# Shaping an antibody against a nuclear transport factor 2 family protein

How can an antibody grip a surface that mixes greasy and charged groups? This site, on a nuclear transport factor 2 family protein from Streptomyces, sets leucines beside aspartates, so a binder must cover hydrocarbon without leaving buried charges unpartnered. All structures and binding outcomes here are computed, and none is measured in the laboratory.

Target: MDLLTAAGADHVRLLYDYLDAGDPDGCGSLLHEAVVAQLPGRPPARGRTEALRAHALPAFPRVRHAVDRLTARDRTVTVTGRRIPADGAAPEQRFVDVFTVGDDGLLRTWARSFTAVP

Starting antibody Fv: VH: QVQLVESGGGLVKPGGSLRLSCAASGFTLTGSAISWVRQAPGKGLEWVGRIQITPSGSTTDYAAPVKGRFTFSRDDSKNTLYLQMSSLKTEDTALYYCTTTDLKLGFRFFFFAYWGQGTLVTVSS VL: DIQMTQSPSSLSASVGDRVTITCRASQSISKYLNWYQQKPGKAPKFLIYAASTLYGGVPSRFRGSGSGTDFTLTISSLQPEDFATYYCQQVKSFPITFGQGTKVEIK

Here is the predicted structure of the unmutated complex.
């Protein structure tokens, strides 16, 4: 197994834990300074601050991430999971995240799509 | 000041069990990756396994010679990692180190910047 | 598994000598190679990562080079504190593996 790919998988699991805890410093420690984040219908967000703003800040109310499946190969980590709102008023959303892992073990790209249609 | 201190080594007969401790200070185990590396007397370094600790759990990898016989556990209140060794063999005789990365390097794993002093395990009839 | 082979297994040198140690991987590991120094009775000391980058506080007389399968550690002017055993470590894939070591002794 490629160690950078394994490190990336572990970093992706940590990223969701830090997101759920509301810990932007923890999240930032896993992202490359030049990370690029992509959400559907939005221009690419560049850099740690903009990437976290694009993915984390739309959590109204606070959400939890449940990882249903994680696969990692060739420095690419793919996650299928659910965003679960804390208050239960909004339905959970199913998502697919695709990350790429840099030579330093940090996450370089973070693309999210939503798979469920309410 | 990151510090790791191993303990729990000793003499044990083949087939026996032993639990090693790795007490950490200067950082918390949560969010960290810890590896064990062993060194047989007069021999080189051999990676034994690692644990990555997260708020939600842990992931582990073990080297083939110890898989199924060695198991990690931890006590977060003592900031201590344990290596439970069972079904010990004479080839497990070694000085056992716990080691971790320097988080300032941006790499979370396998860059063993901090080491303990080691604890000696002798498996002999 | 990726086997790491160091040469020589031992060498004798005098203070001030230039010392070169090689490490060969059984398959390409790109630049994912580290070097460690170990003195008798002590834990290993981290020297170099990513084949050529010195860890903080390591003297500039140490130099790492190479990529792919062939790597070199060079000490440009050997000092008394450099007599030790040196290990390379591949960090490309599981299981993590080390070279067998190169002992540098006083001539």
């Amino acid at each position: 197994m490629d160690l950078l790919t394994a490190a990336g998988a572990d970093h992706v699991r940590l990223l969701y834990d830090y997101l759920d805890a509301g810990d932007p410093d923890g999240c930032g420690s896993l992202l490359h300074e030049a990370v690029v984040a992509q959400l559907p219908g939005r221009p690419p967000a560049r850099g740690r601050t903009e990437a976290l703003r694009a993915h984390a800040l739309p959590a109204f109310p606070r959400v939890r991430h449940a990882v249903d499946r994680l696969t990692a190969r060739d420095r690419t980590v793919t996650v299928t999971g659910r965003r679960i709102p804390a208050d239960g008023a909004a339905p959970e959303q199913r998502f697919v995240d695709v990350f790429t892992v840099g030579d330093d073990g940090l996450l370089r790209t973070w693309a999210r799509s939503f798979t469920a249609v309410p | 000041q990151v510090q790791l201190v191993e303990s729990g080594g000793g003499l044990v007969k083949p087939g026996g069990s032993l639990r090693l401790s790795c007490a950490a200070s200067g950082f918390t185990l949560t969010g960290s990756a810890i590896s064990w590396v062993r060194q047989a007397p007069g021999k080189g370094l051999e990676w034994v396994g690692r644990i990555q600790i997260t708020p939600s759990g842990s992931t582990t990898d073990y080297a083939a010679p110890v898989k199924g016989r060695f198991t990690f556990s931890r006590d977060d209140s003592k900031n201590t990692l344990y290596l439970q060794m069972s079904s010990l063999k004479t080839e497990d005789t070694a000085l056992y180190y716990c080691t971790t990365t320097d988080l300032k390097l941006g790499f979370r794993f396998f860059f063993f910047a901090y080491w303990g002093q080691g604890t000696l395990v002798t498996v002999s009839s | 598994d990726i086997q790491m082979t160091q040469s020589p297994s031992s060498l004798s040198a005098s203070v001030g000598d230039r010392v070169t140690i090689t490490c060969r991987a059984s398959q390409s590991i790109s630049k994912y190679l580290n070097w460690y120094q170990q003195k008798p009775g002590k834990a290993p000391k981290f020297l170099i990562y990513a084949a050529s980058t010195l860890y903080g506080g390591v003297p500039s007389r140490f130099r790492g080079s190479g990529s792919g399968t062939d790597f070199t550690l060079t000490i440009s002017s050997l000092q008394p504190e450099d007599f030790a055993t040196y290990y390379c470590q591949q960090v490309k894939s599981f299981p993590i593996t080390f070279g067998q070591g190169t002992k540098v002794e006083i001539k």

Numbering is sequential along each chain. The starting design has no reliable predicted pose.

## Round 1

Heavy Q52Y changes a CDR-H2 glutamine whose contacts are unknown. Keep, cut, or indifferent?

Keep: predicted binding improves. The tyrosine rests against target D10 and L14, and its broad ring probably helps seat the loop on this helix.

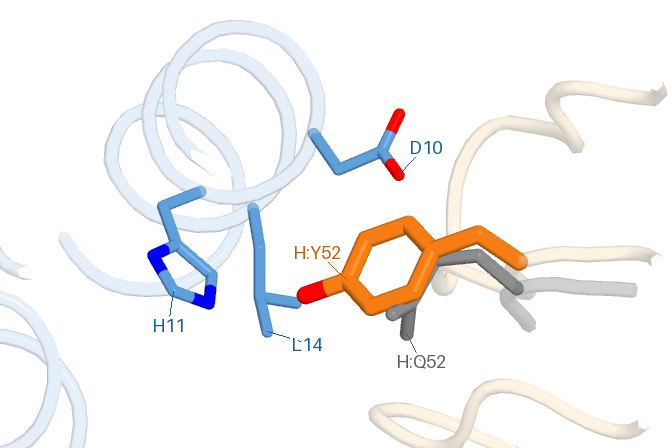
Heavy Q52Y near target D10, H11 and L14, with the old side chain gray, the new one orange and target residues blue. The close-ups each come from a single predicted structure, whose polar contacts are dashed; only those that persist from model to model count as bonds in the text.

## Round 2

Heavy L29I, Y52L and F110H come together. L29 has no lasting target contact, Y52 touches target D10 and L14, and F110 touches target L3 and A7. Is the change neutral?

No, it is predicted to be detrimental and is dropped. Heavy I29 stays clear and L52 retains both partners, but H110 loses target A7 and heavy F107 leaves target D104. Smaller side chains may cover the helices less well, though no mutation is isolated.

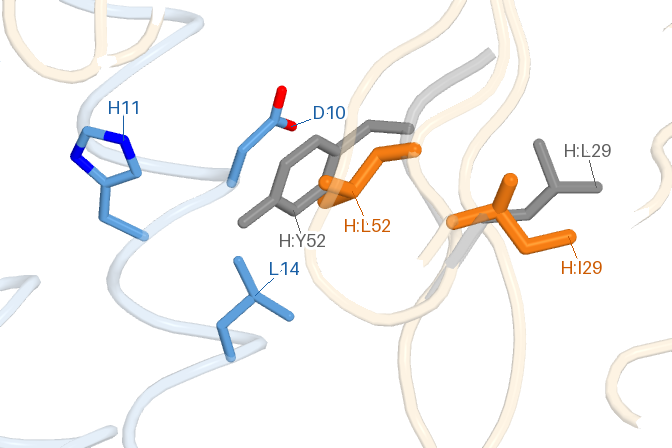
Heavy Y52L and L29I, with target D10, H11 and L14.

## Round 3

Heavy R108S replaces a CDR-H3 arginine that lies against target H11 and hydrogen-bonds to the target S29 backbone. Does affinity rise or fall?

Predicted affinity falls, so arginine stays. Serine bonds to the target D104 backbone instead, which in this setting apparently cannot make up for the lost contacts.

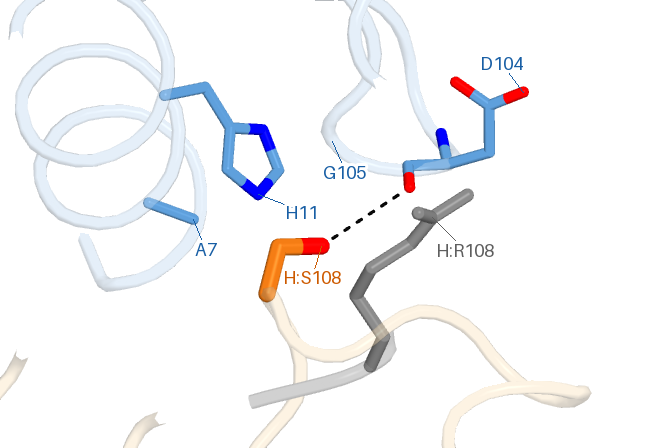
Heavy R108S, with the old binder overlaid on the new pose, near target A7, H11, D104 and G105.

## Round 4

Heavy T30I and A33S alter CDR-H1 residues without stable target contacts. Light Y32F alters a tyrosine that touches target L4 and hydrogen-bonds to target R75. Keep or cut?

Keep all three: modelled binding improves. Light F32 holds target L4 without the hydrogen bond, and heavy I30 and S33 form no stable contacts. Heavy F107 shifts from target D104 to H11 and L106, while heavy R108 leaves H11. This repacking may help, but the credit cannot be divided.

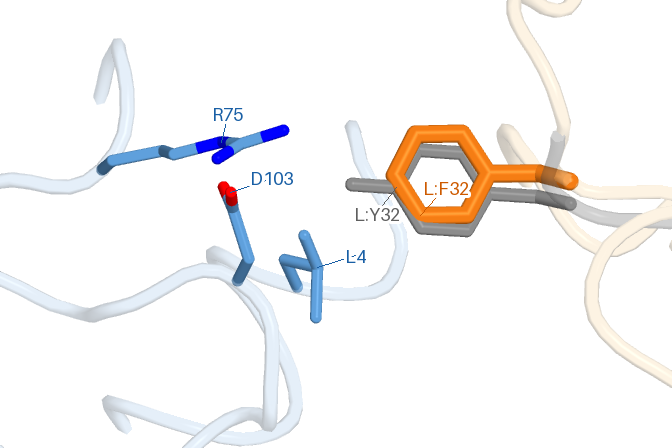
Light Y32F beside target L4, R75 and D103.

## Round 5

Next come heavy S56Y, F107L and R108K. S56 hydrogen-bonds to target D17 through backbone and side chain, F107 touches target H11, S29 and L106, and R108 grazes target D104. Is this neutral?

No, predicted binding is far worse, and the set is discarded. No reliable pose remains to explain why, though tyrosine may be too bulky for the serine's place.

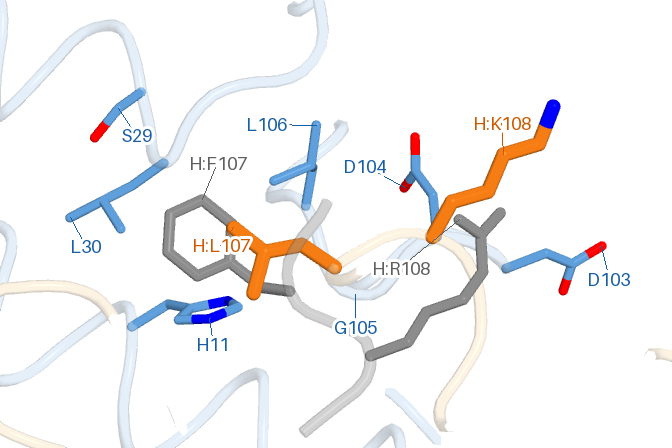
Heavy F107L and R108K, with target H11, S29, D104 and neighbors.

## Round 6

Heavy F107K and R108S replace the ring against target H11, S29 and L106 and the arginine grazing target D104. Is affinity gained or lost?

The pair gains predicted affinity and is carried forward. Heavy K107 touches target S29 and S108 bonds to the target D104 backbone, while heavy F109 leaves target H11. Lysine may suit the nearby acidic loop, although no salt bridge appears. Serine may also cost less than in round 3, since the arginine had already lost its earlier contacts.

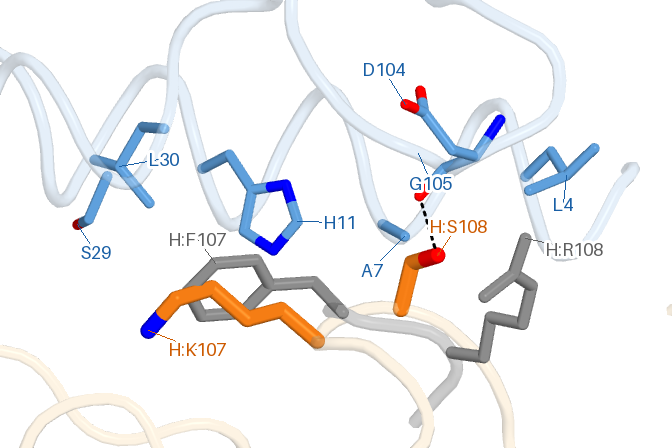
Heavy F107K and R108S near target H11, S29 and D104.

## Round 7

Heavy L103K changes a residue with no lasting target contact, and heavy K107F replaces the lysine against target S29. What is your call?

Cut: computed binding worsens. Heavy K103 stays clear, F107 meets target D104, and F109 regains target H11. Light K92 loses its salt bridge to target D2, a plausible cost.

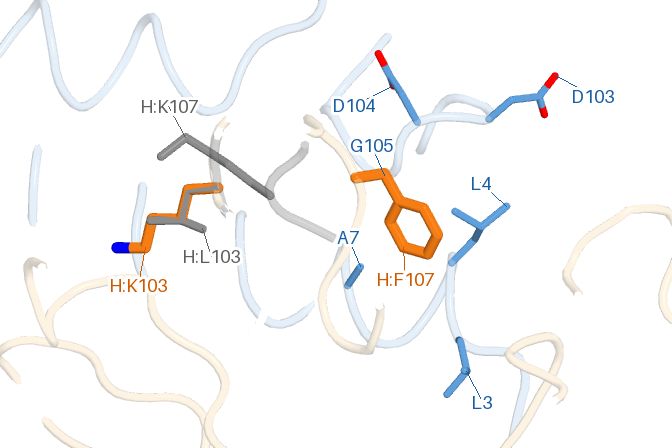
Heavy K107F and L103K, with the old binder overlaid on the new pose, near target L3, L4, A7 and D104.

## Round 8

Heavy Y52H and T54W join light K92Y. Y52 touches target D10, while T54 touches target L14 and hydrogen-bonds to D17. K92 pairs with target D2, bonds backbone to backbone with target L3, and sits near the like-charged target R75. Is the change neutral?

No, it is predicted to be severely detrimental and is rejected. The model finds no dependable pose, perhaps because several anchors change at once.

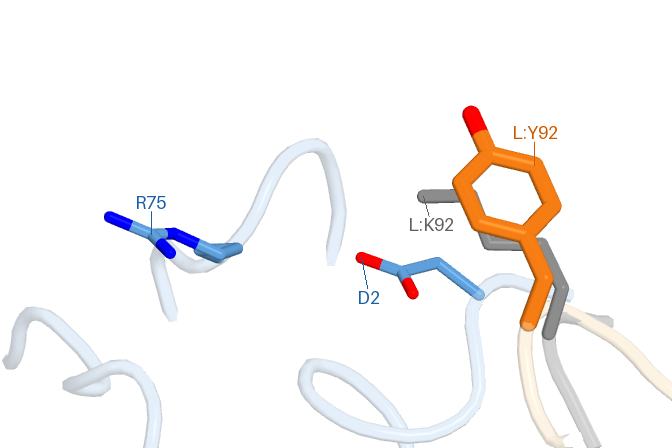
Light K92Y with target D2 and R75.

## Round 9

Heavy T59G removes a side chain that only brushes target D10 and R13. Which way does affinity move?

Predicted affinity drops, so threonine stays. Glycine still brushes target D10. Such faint contacts explain little, but extra flexibility may loosen CDR-H2.

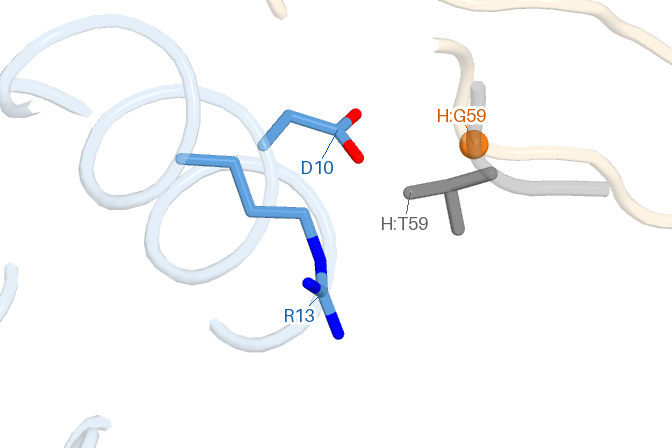
Heavy T59G near target D10 and R13.

## Round 10

Heavy Y52G removes the ring lying against target D10. Keep, cut, or indifferent?

Cut: predicted binding worsens sharply. Glycine hardly reaches target D10, and a new hydrogen bond from heavy T59 to that aspartate does not compensate. Together with round 1, this suggests that the ring's packing matters.

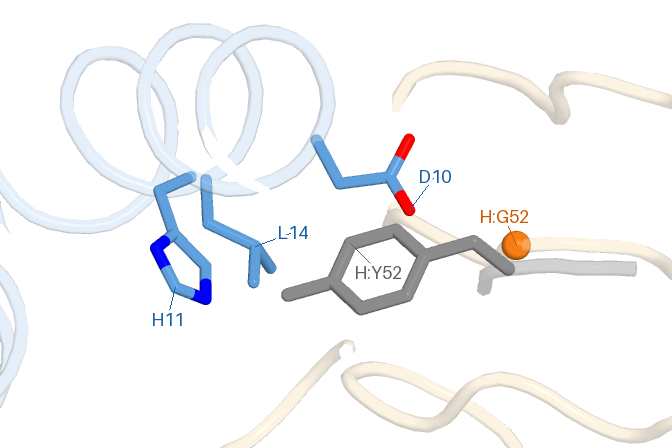
Heavy Y52G with target D10, H11 and L14.

## Round 11

Heavy T101G changes a residue without stable target contact, while heavy K107F replaces the lysine touching target S29. Is the pair neutral?

No, modelled binding suffers, and neither is kept. Heavy G101 stays clear. F107 spreads over target L3, L4, A7, D104 and G105 and forms a backbone bond with D104, but light K92 again loses its salt bridge to target D2. The extra packing may come at that bridge's expense.

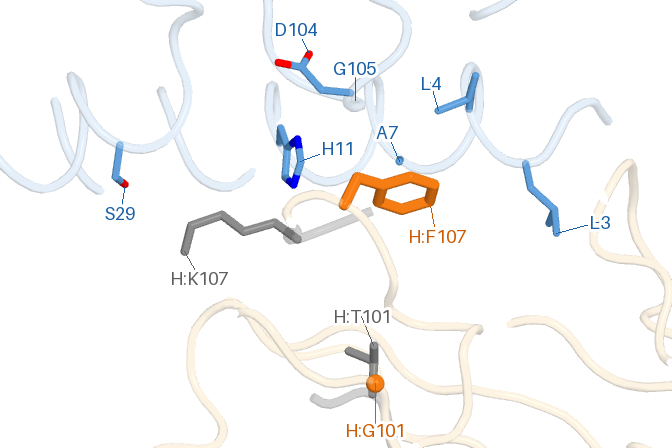
Heavy K107F and T101G, with target L3, L4, A7, D104 and G105.

## Round 12

Heavy Y52L and K107F replace the residues against target D10 and S29, respectively. Does the variant gain or lose affinity?

It loses a great deal of predicted affinity and is set aside. No trustworthy pose survives. Both mutations appeared in earlier losing sets, so their costs may add.

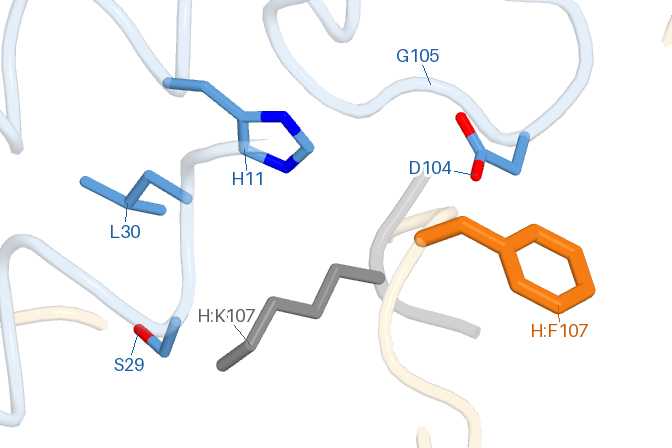
Heavy K107F near target H11, S29 and D104.

## Round 13

Heavy S56T and K107F come with light V91G. S56 hydrogen-bonds to target D17, K107 touches target S29, and V91 skims target L3. Keep or cut?

Cut: predicted binding worsens. Heavy T56 presses on target D17 and keeps the side-chain bond but loses the backbone one. Heavy F107 touches target H11, S29 and L106, heavy P55 gains target L14, and light G91 still skims L3. The lost bond or lost lysine could be responsible.

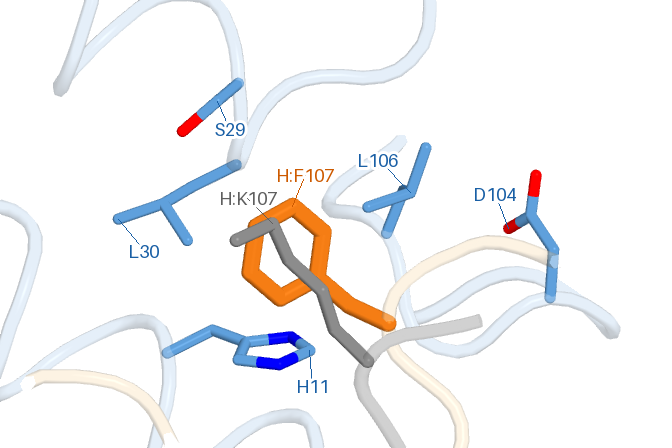
Heavy K107F beside target H11, S29 and L106.

## Round 14

Heavy I30Y and P55K join light S93G. I30 grazes target L14, P55 rests on target D17, and S93 brushes target M1, D2 and L3. Is this neutral?

No, computed binding is much worse, and the set is dropped. Heavy Y30 and K55 both touch and hydrogen-bond to target D17, Y30 also covers L14, and light G93 loses target D2. However, heavy T54 and S56 lose hydrogen bonds to D17, and heavy K107 leaves target S29. The newcomers seem to displace a better arrangement.

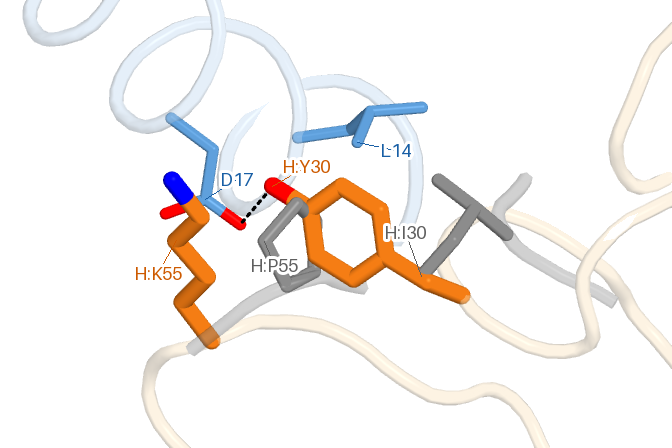
Heavy I30Y and P55K with target L14 and D17.

## Round 15

Heavy T54I and S56L replace two hydroxyl-bearing residues that hydrogen-bond to target D17. T54 also touches target L14. Is affinity gained or lost?

Predicted affinity is lost, so the best design so far stands. Heavy I54 keeps target L14 and P55 gains it, but L56 hardly reaches D17. The aspartate probably misses its hydrogen-bond donors.

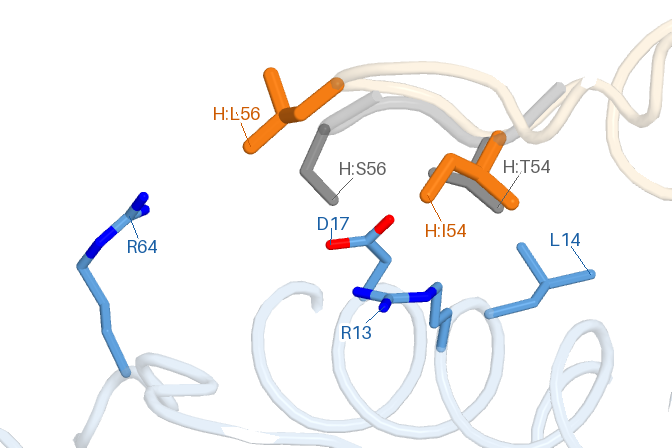
Heavy T54I and S56L near target R13, L14, D17 and R64.

## What this target wants

The best design comes from round 6 and carries heavy T30I, A33S, Q52Y, F107K and R108S, plus light Y32F. It has a confident modelled interface and far better predicted binding than the start.

Final design: VH: QVQLVESGGGLVKPGGSLRLSCAASGFTLIGSSISWVRQAPGKGLEWVGRIYITPSGSTTDYAAPVKGRFTFSRDDSKNTLYLQMSSLKTEDTALYYCTTTDLKLGKSFFFFAYWGQGTLVTVSS VL: DIQMTQSPSSLSASVGDRVTITCRASQSISKFLNWYQQKPGKAPKFLIYAASTLYGGVPSRFRGSGSGTDFTLTISSLQPEDFATYYCQQVKSFPITFGQGTKVEIK

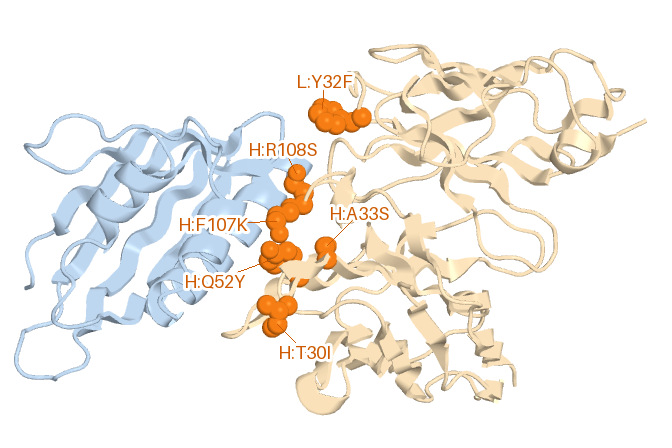
The whole final complex, with the target pale blue, the binder pale orange and side chains that differ from the start as orange spheres.

Along the target helix bearing D10 and D17, the predictions favor tyrosine at heavy 52, the best-supported single choice, beside heavy R50, which forms a salt bridge with D10. They favor small hydroxyl donors at heavy 54 and 56 for D17, with proline between them and threonine retained at heavy 59.

Near target S29 and D104, they favor heavy K107 and S108 as a pair. Every set that restores heavy F107 fares worse, although that mutation is never tested alone.

At the target's N-terminus, the model places hydrophobic heavy F110, light F94 and light I96 on L3, and light F32 on L4. Light K92 supplies a positive charge for target D2, and light K92 and F94 add backbone hydrogen bonds.

The predictions argue against shrinking heavy 52, crowding target D17 with large or greasy side chains, and accepting extra packing at the cost of established polar contacts.